Nanobody mutations against a lipocalin-like domain

The target is a lipocalin-like domain-containing protein from Gemmatimonadota.

Target sequence: MRRYVAALALSALSALACAKKEQPAADSAAMAPAPAAMTDADFSGTWTGMAKLAGTDSVIAHWTQVCGGGTCLGTSVEAPDTVKSTYAIEADSSHGVTSPYVDKAMGGARVVDHWIARVSGGTVQGHGWFVLADKPDSVVARYTFEGTRK

Starting nanobody, numbered sequentially along the chain: QVQLQESGGGLVQAGGSLRLSCAASGRTSSIKITGWFRQAPGKEREFVAAVELRSGSTYYADSVKGRFTISRDNAKNTVFLQMNSLKPEDTAVYYCAGTKARFFVTSEDLYAYWGKGTQVTVSS

The predicted pose of the binder on its target:
Amino acid sequence: MRRYVAALALSALSALACAKKEQPAADSAAMAPAPAAMTDADFSGTWTGMAKLAGTDSVIAHWTQVCGGGTCLGTSVEAPDTVKSTYAIEADSSHGVTSPYVDKAMGGARVVDHWIARVSGGTVQGHGWFVLADKPDSVVARYTFEGTRK
Amino acid sequence: QVQLQESGGGLVQAGGSLRLSCAASGRTSSIKITGWFRQAPGKEREFVAAVELRSGSTYYADSVKGRFTISRDNAKNTVFLQMNSLKPEDTAVYYCAGTKARFFVTSEDLYAYWGKGTQVTVSS
Repeated sequence: MRRYVAALALSALSALACAKKEQPAADSAAMAPAPAAMTDADFSGTWTGMAKLAGTDSVIAHWTQVCGGGTCLGTSVEAPDTVKSTYAIEADSSHGVTSPYVDKAMGGARVVDHWIARVSGGTVQGHGWFVLADKPDSVVARYTFEGTRK
Repeated sequence: QVQLQESGGGLVQAGGSLRLSCAASGRTSSIKITGWFRQAPGKEREFVAAVELRSGSTYYADSVKGRFTISRDNAKNTVFLQMNSLKPEDTAVYYCAGTKARFFVTSEDLYAYWGKGTQVTVSS
């Protein structure tokens, strides 16, 4: 009794209580540090990549983004006009939104593009969605993206 | 002006087939992608399938993949939906729609041109 239980630590009073059982070395791996927060320096730069319609292999854009200091200037083969977005970095991701613009790849619809991006090791990945500028509750397309630093 | 006209709807028993047609007329060069939507009673209109007219590339909703085939005949300005292995839940009004978008979109809000619809009824 005392040989095992007293280690139970309990707090309980008692004795046995030596409970504790333990965070053993194997459990130490479960305490790996949280990922480091992303900085603007991590996100700044020129990125190229592609976007796919969410849940599919259908590529919808081959894009380039030049980012830094809270803004990105973006273009794509499919909609080559330059579009400005603003972003804020929150914890491990960058959250961006464009001003309303006319998107030629969407048949001339006036839209706002929202995106969330994470960077790691010279790569970027994330997802986004488009809304109609005059119906901001109307999501008209969702996408995922990935790319690399130029 | 662009006009879209559906045809080929009707009543069919479960397991059967129907072929819908969508004839486009007028200034059809503005349409880059033609799709099909459907609306069952009491439900929102939902995307079914689309074809990019230049390339013939296709895109399908998961609920119809493997059963429905979309195709086009650009010489006739016509898009077809071959519907096989029909189920009672395929019962709906089917709408042909056209968009200027240059990639597949599934939101009806990006389709500018619409037909009047054709009824498909699949009996048990």

Every structure and binding outcome here is computed, and none is measured by experiment.

Quick sanity check on L110V, in the binder's CDR3: predicted gain, loss, or wash?

Result: Wash. The smaller Val110 rests against the target's Val140, as Leu110 does. The binder shifts its pose, and its Asp109 loses a hydrogen bond to target Ser138. A shorter hydrophobic side chain seems adequate here, but the starting design remains the running best.

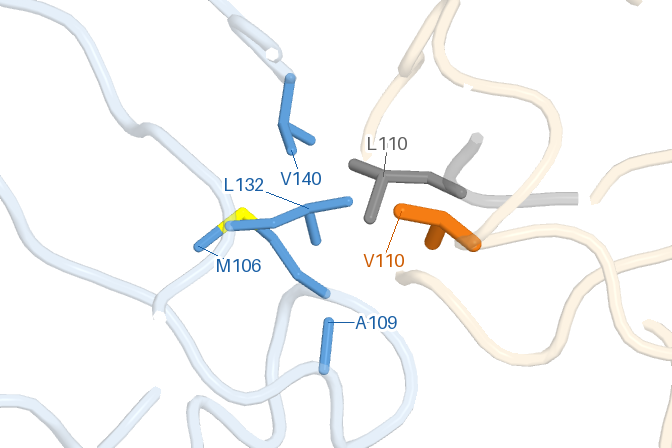
L110V beside target Met106, Ala109, Leu132 and Val140, with the old side chain gray, the new one orange and target residues blue. Dashes in these pictures mark polar contacts in a single prediction; the text follows the consensus of the predictions, so the two can differ.

If L110W were the only difference from the running best, would predicted binding remain the same?

Result: No, it would fall sharply. Leu110 lies against target Val140, whereas the tryptophan variant cannot be placed on the target with any confidence. The large, rigid indole probably needs more room than this spot offers. Leu110 stays.

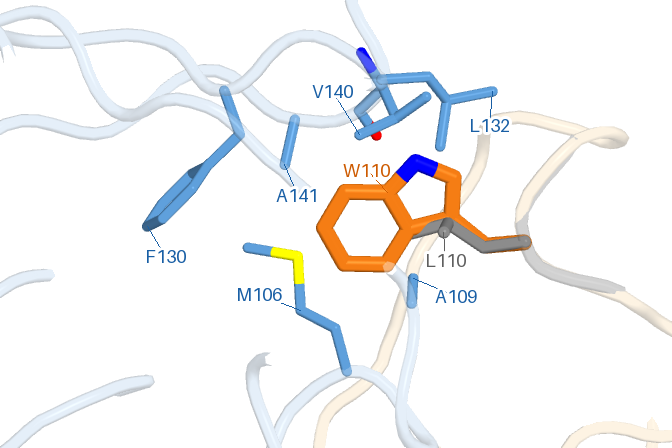
L110W laid onto the earlier design's pose, near target Met106, Phe130, Leu132 and Val140.

Would you expect T106I, in CDR3, to help this binder engage the target?

Result: Yes, it is predicted to help. Binder Thr106 has no consistent partner, but Ile106 settles against Val140, on a target strand, and forms a backbone-to-backbone hydrogen bond with it. Binder Phe104 also reaches target Leu53, while the bond from binder Asp109 to target Ser138 disappears. Isoleucine keeps threonine's branching at the beta carbon but is wholly nonpolar, which plausibly suits the valine and holds the two backbones together. T106I joins the running best.

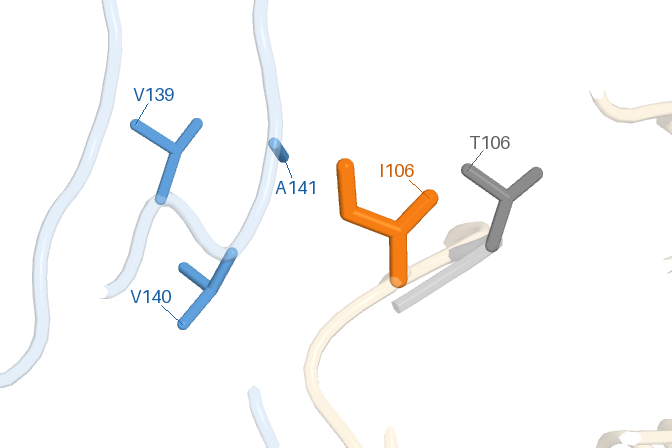
T106I beside target Val139, Val140 and Ala141.

Quick sanity check on V105L, in CDR3: predicted gain, loss, or wash?

Result: Loss. Binder Val105 sits against Met106 in a target loop, while Leu105 only grazes target Met106, Val140 and Ala141. Next door, binder Ile106 loses both its packing and its backbone bond with target Val140, and binder Tyr59 leaves target Thr56. The longer side chain may push this stretch of CDR3 out of place. Val105 stays.

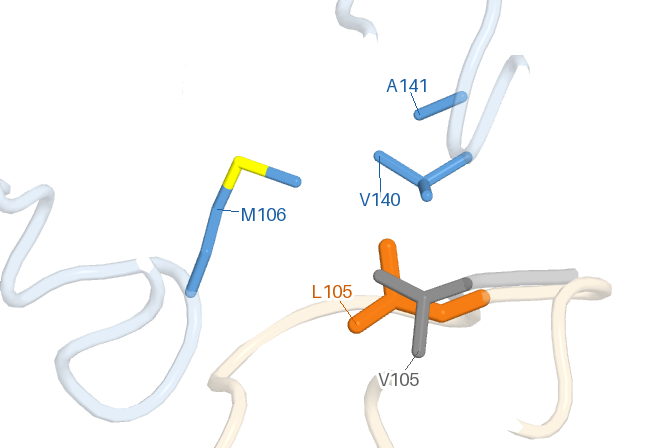
V105L beside target Met106, Val140 and Ala141.

If Y59N, in CDR2, were the only difference from the running best, would predicted binding remain the same?

Result: No, it would decrease. Binder Tyr59 leans on target Leu53 and Thr56, and Asn59 finds no lasting contact. Binder Ile106 again loses its hold on target Val140, backbone bond included. A short polar amide is probably a poor match for the nonpolar surface around Leu53. The mutation is dropped.

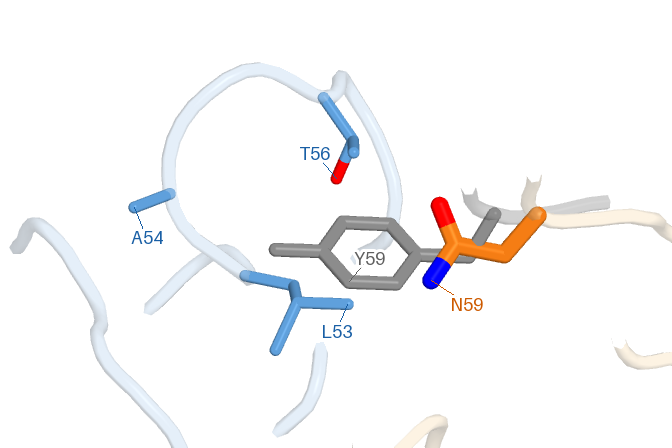
Y59N beside target Leu53, Ala54 and Thr56.

Would you expect F104I, in CDR3, to help this binder engage the target?

Result: Yes, the prediction is that it helps. Binder Phe104 presses on Leu53, in a target strand, whereas Ile104 only brushes target Leu53 and Ala141. Binder Leu110 also loses contact with target Met106. Lighter contact does not explain the gain, though a compact, beta-branched residue may favor a better loop shape. F104I is carried forward.

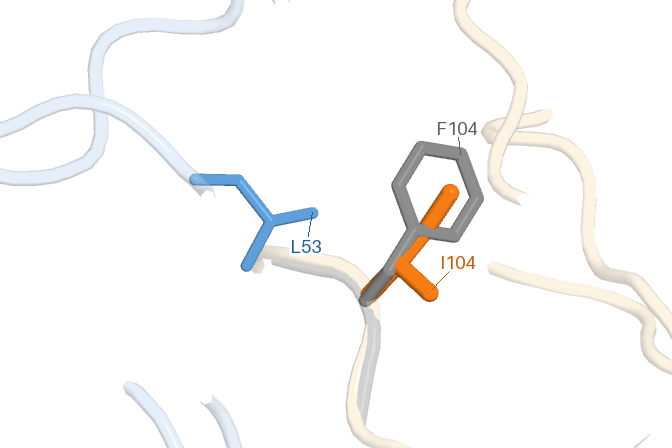
F104I beside target Leu53.

Quick sanity check on I104M, at the same position: predicted gain, loss, or wash?

Result: A large loss. Met104 turns isoleucine's light touch into firm contact with target Leu53, and binder Leu110 regains target Met106. These are the contacts seen with phenylalanine, which also fares worse than isoleucine. Methionine is flexible and unbranched, so it may do less to steady the loop. Ile104 stays.

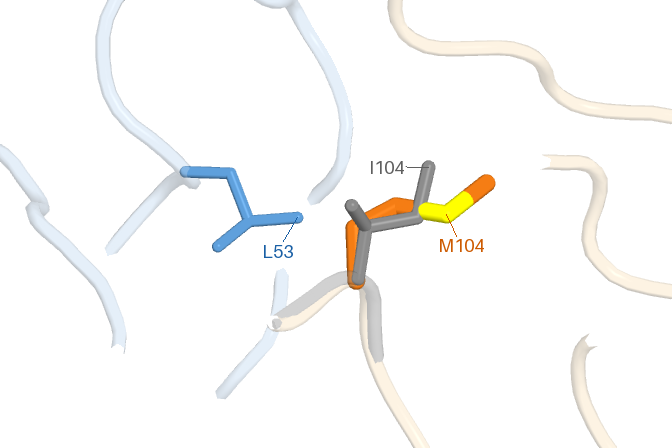
I104M beside target Leu53.

If V105Y were the only difference from the running best, would predicted binding remain the same?

Result: No, it would weaken. In the running best, binder Val105 touches target Met106 and Val140. Tyr105 keeps Met106, trades Val140 for Leu53 and Ala141, and the pose moves. Binder Asp109 gains a hydrogen bond to target Ser138, and binder Leu110 meets target Met106. However, binder Phe103 leaves target Ala105 and Met106 for Glu78, and binder Ile106 loses its backbone bond to target Val140. As with leucine, extra bulk seems to dislodge the neighbors, so Val105 is kept.

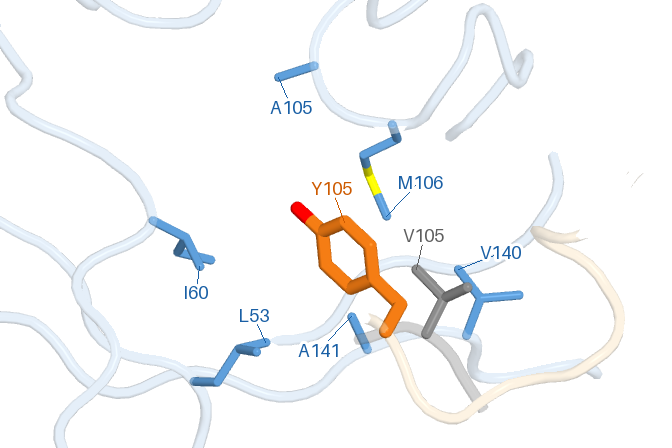
V105Y beside target Leu53, Ile60, Ala105, Met106, Val140 and Ala141.

Would you expect I106F to help this binder engage the target?

Result: No, it should hinder engagement in the model. Binder Phe106 retains isoleucine's contacts with target Val139 and Val140, including the backbone bond, and adds Ala141. On either side, though, binder Val105 loses target Val140 and binder Ser107 loses a hydrogen bond to target Ser138. The position appears to suit a nonpolar residue of moderate size, with a ring disturbing the adjacent fit. Ile106 stays.

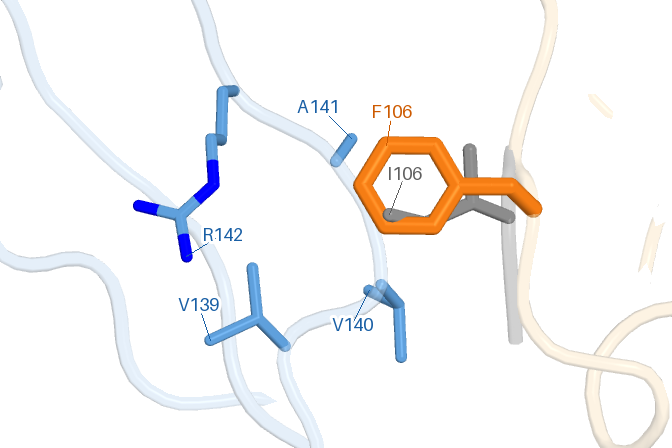
I106F beside target Val139, Val140, Ala141 and Arg142.

Quick sanity check on Y59L, in CDR2: predicted gain, loss, or wash?

Result: Gain. By this stage binder Tyr59 rests only on Thr56, in a target loop, and Leu59 skims target Leu53, Ala54 and Thr56. Such faint contacts leave the reason uncertain. Taken with the asparagine variant, the outcome suggests that this edge of the site prefers nonpolar character without needing a ring. Y59L enters the running best.

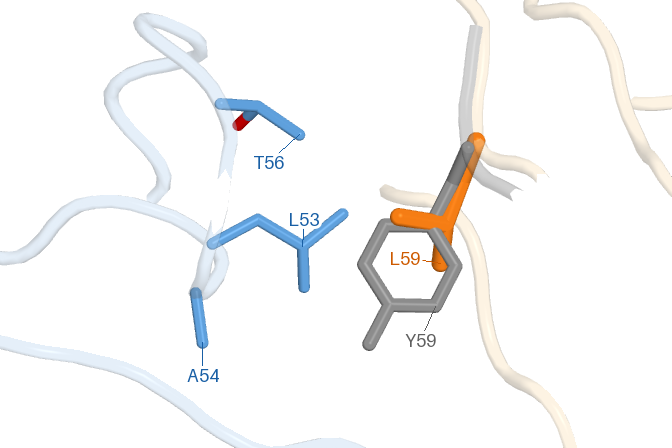
Y59L beside target Leu53, Ala54 and Thr56.

If L110V were the only difference from the present running best, would predicted binding remain the same?

Result: No, it would increase. Binder Leu110 now lies against target Ala109 and Val140, while Val110 makes only glancing contact with these and with target Met106 and Gly107. Binder Arg102 loses contact with target Glu78. The same mutation is neutral in the starting design, so its value depends on the rest of the binder. Perhaps the smaller residue lets the altered CDR3 seat more easily, although the contacts do not establish this. L110V is retained.

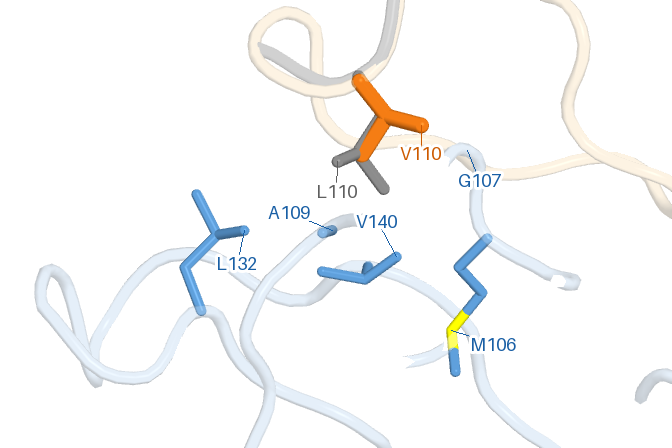
L110V beside target Met106, Gly107, Ala109, Leu132 and Val140.

Would you expect I104F to help this binder engage the target?

Result: No, it is predicted to hinder engagement severely. Restoring binder Phe104 replaces isoleucine's slight contact with target Leu53 and Ala141 with closer packing against Leu53, and binder Val110 firms up against target Val140. Once again, more contact at Leu53 accompanies a poorer outcome, which hints that shape matters more at this position. Ile104 is kept.

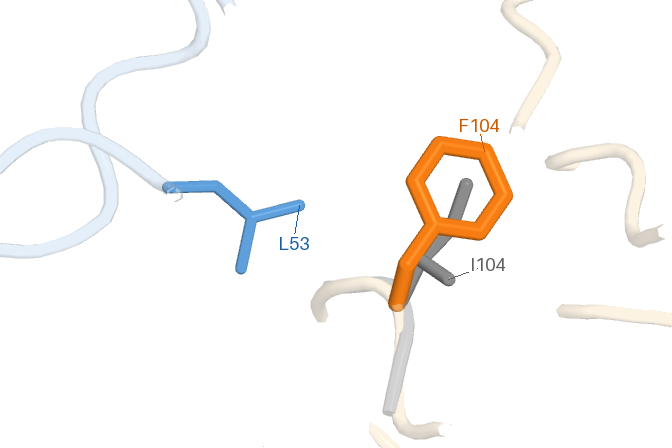
I104F beside target Leu53.

Quick sanity check on S107Y, in CDR3: predicted gain, loss, or wash?

Result: A heavy loss. Binder Ser107 tucks against target Val140, and Tyr107 spreads further, over target Leu132, Lys135 and Ser138. Meanwhile binder Ile106 loses target Val139, and binder Asp109 loses target Leu132. The ring likely takes up space that its neighbors need. Ser107 stays.

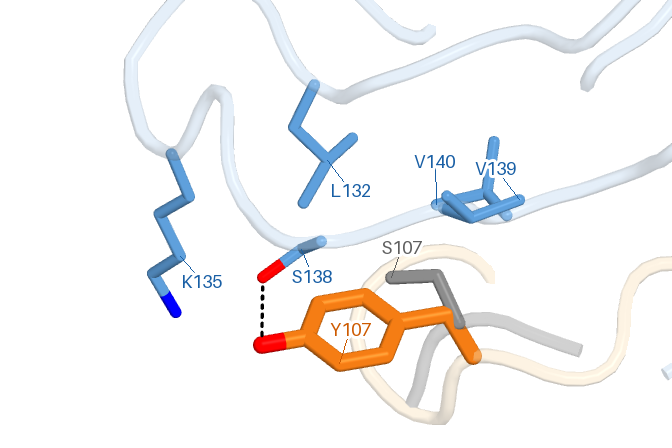
S107Y beside target Leu132, Lys135, Ser138, Val139 and Val140.

If D109A, in CDR3, were the only difference from the running best, would predicted binding remain the same?

Result: Yes, it would stay about the same. Binder Asp109 touches target Leu132 and forms a salt bridge with Lys135, in a target loop. Alanine keeps the Leu132 contact and gives up the bridge. Charge pairs exposed to water often contribute little, which may be the case here. With no advantage to the change, Asp109 remains.

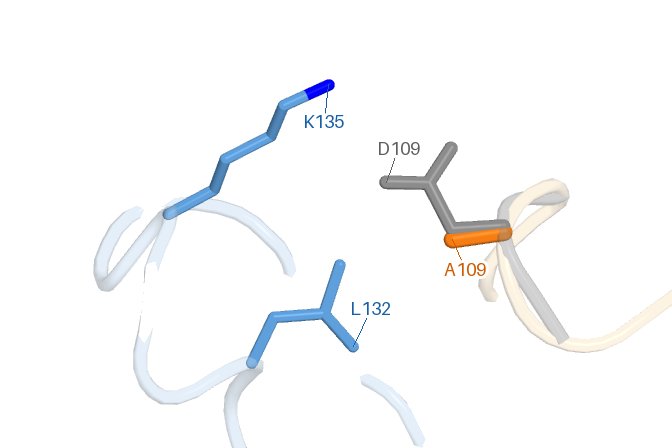
D109A beside target Leu132 and Lys135.

Would you expect V110T to help this binder engage the target?

Result: No, predicted engagement seems unaffected. Binder Thr110 rests on target Val140 in place of valine's scattered light contacts. Binder Arg102 gains a hydrogen bond to the backbone of target Ile60 and a contact with Glu78, with no net benefit. Threonine and valine are close in shape, so size seems to matter more here than polarity. Val110 stays.

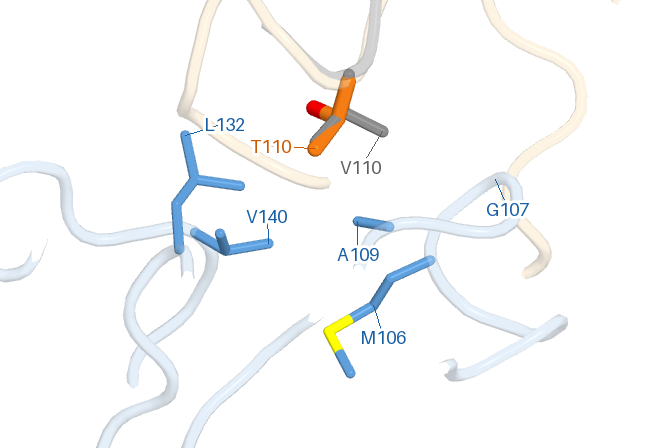
V110T beside target Met106, Gly107, Ala109, Leu132 and Val140.

Quick sanity check on F103W, in CDR3: predicted gain, loss, or wash?

Result: Loss. Binder Trp103 touches target Ile60, Ala105 and Met106, just as Phe103 does, so the contacts offer no explanation. The larger indole, with its polar NH, may fit this nonpolar patch less well. Phe103 is kept.

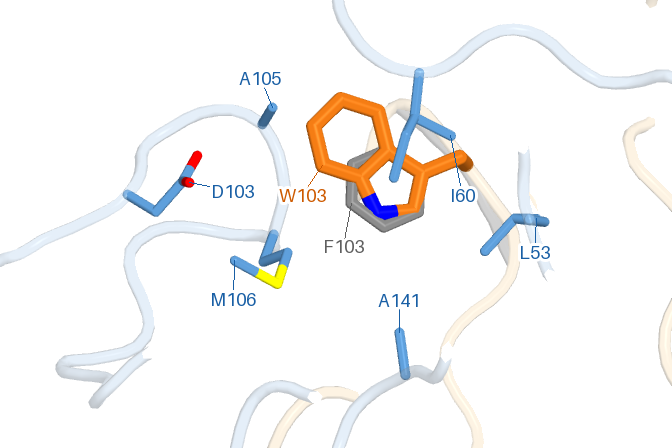
F103W beside target Leu53, Ile60, Ala105 and Met106.

The best design overall carries Y59L, F104I, T106I and L110V. It is predicted to bind far better than the start, and its interface is modelled with confidence.

Final sequence: QVQLQESGGGLVQAGGSLRLSCAASGRTSSIKITGWFRQAPGKEREFVAAVELRSGSTLYADSVKGRFTISRDNAKNTVFLQMNSLKPEDTAVYYCAGTKARFIVISEDVYAYWGKGTQVTVSS

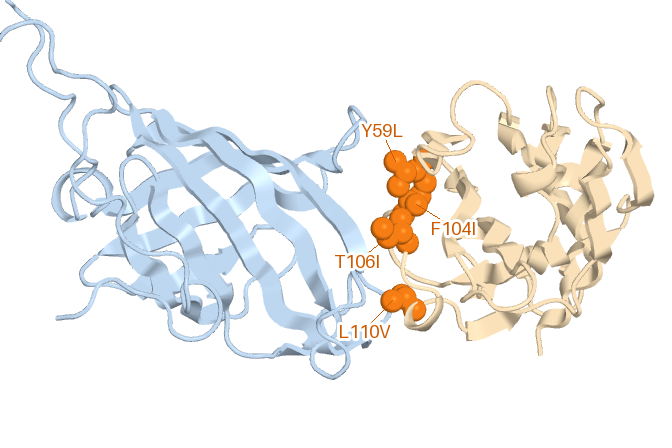
The whole final complex, with the target pale blue, the binder pale orange and side chains that differ from the start as orange spheres.

The predictions favor a binder whose CDR3 fits closely against two mostly nonpolar stretches of the target. At the target loop from Ala105 to Gly107, binder Lys100, Ala101 and Arg102 make contact, with Arg102 bonding backbone to backbone with target Ala105, though none of these is varied. Binder Phe103 covers target Ile60, Ala105 and Met106, and does better than tryptophan. At the second stretch, around target Val140, the preference is for compact valine at binder position 105, isoleucine at 106 with its backbone hydrogen bond, and small serine at 107.

Around that core, the predictions favor lightly touching residues on the binder: leucine at 59, beta-branched isoleucine at 104, and valine or threonine at 110. The salt bridge from binder Asp109 to target Lys135 appears dispensable. They disfavor asparagine at 59, methionine or phenylalanine at 104, leucine at 105, and aromatic rings at 105, 106, 107 and 110. Above all, they argue against adding bulk for extra contact when it pulls neighboring binder residues away from the target's Met106 and Val140 region.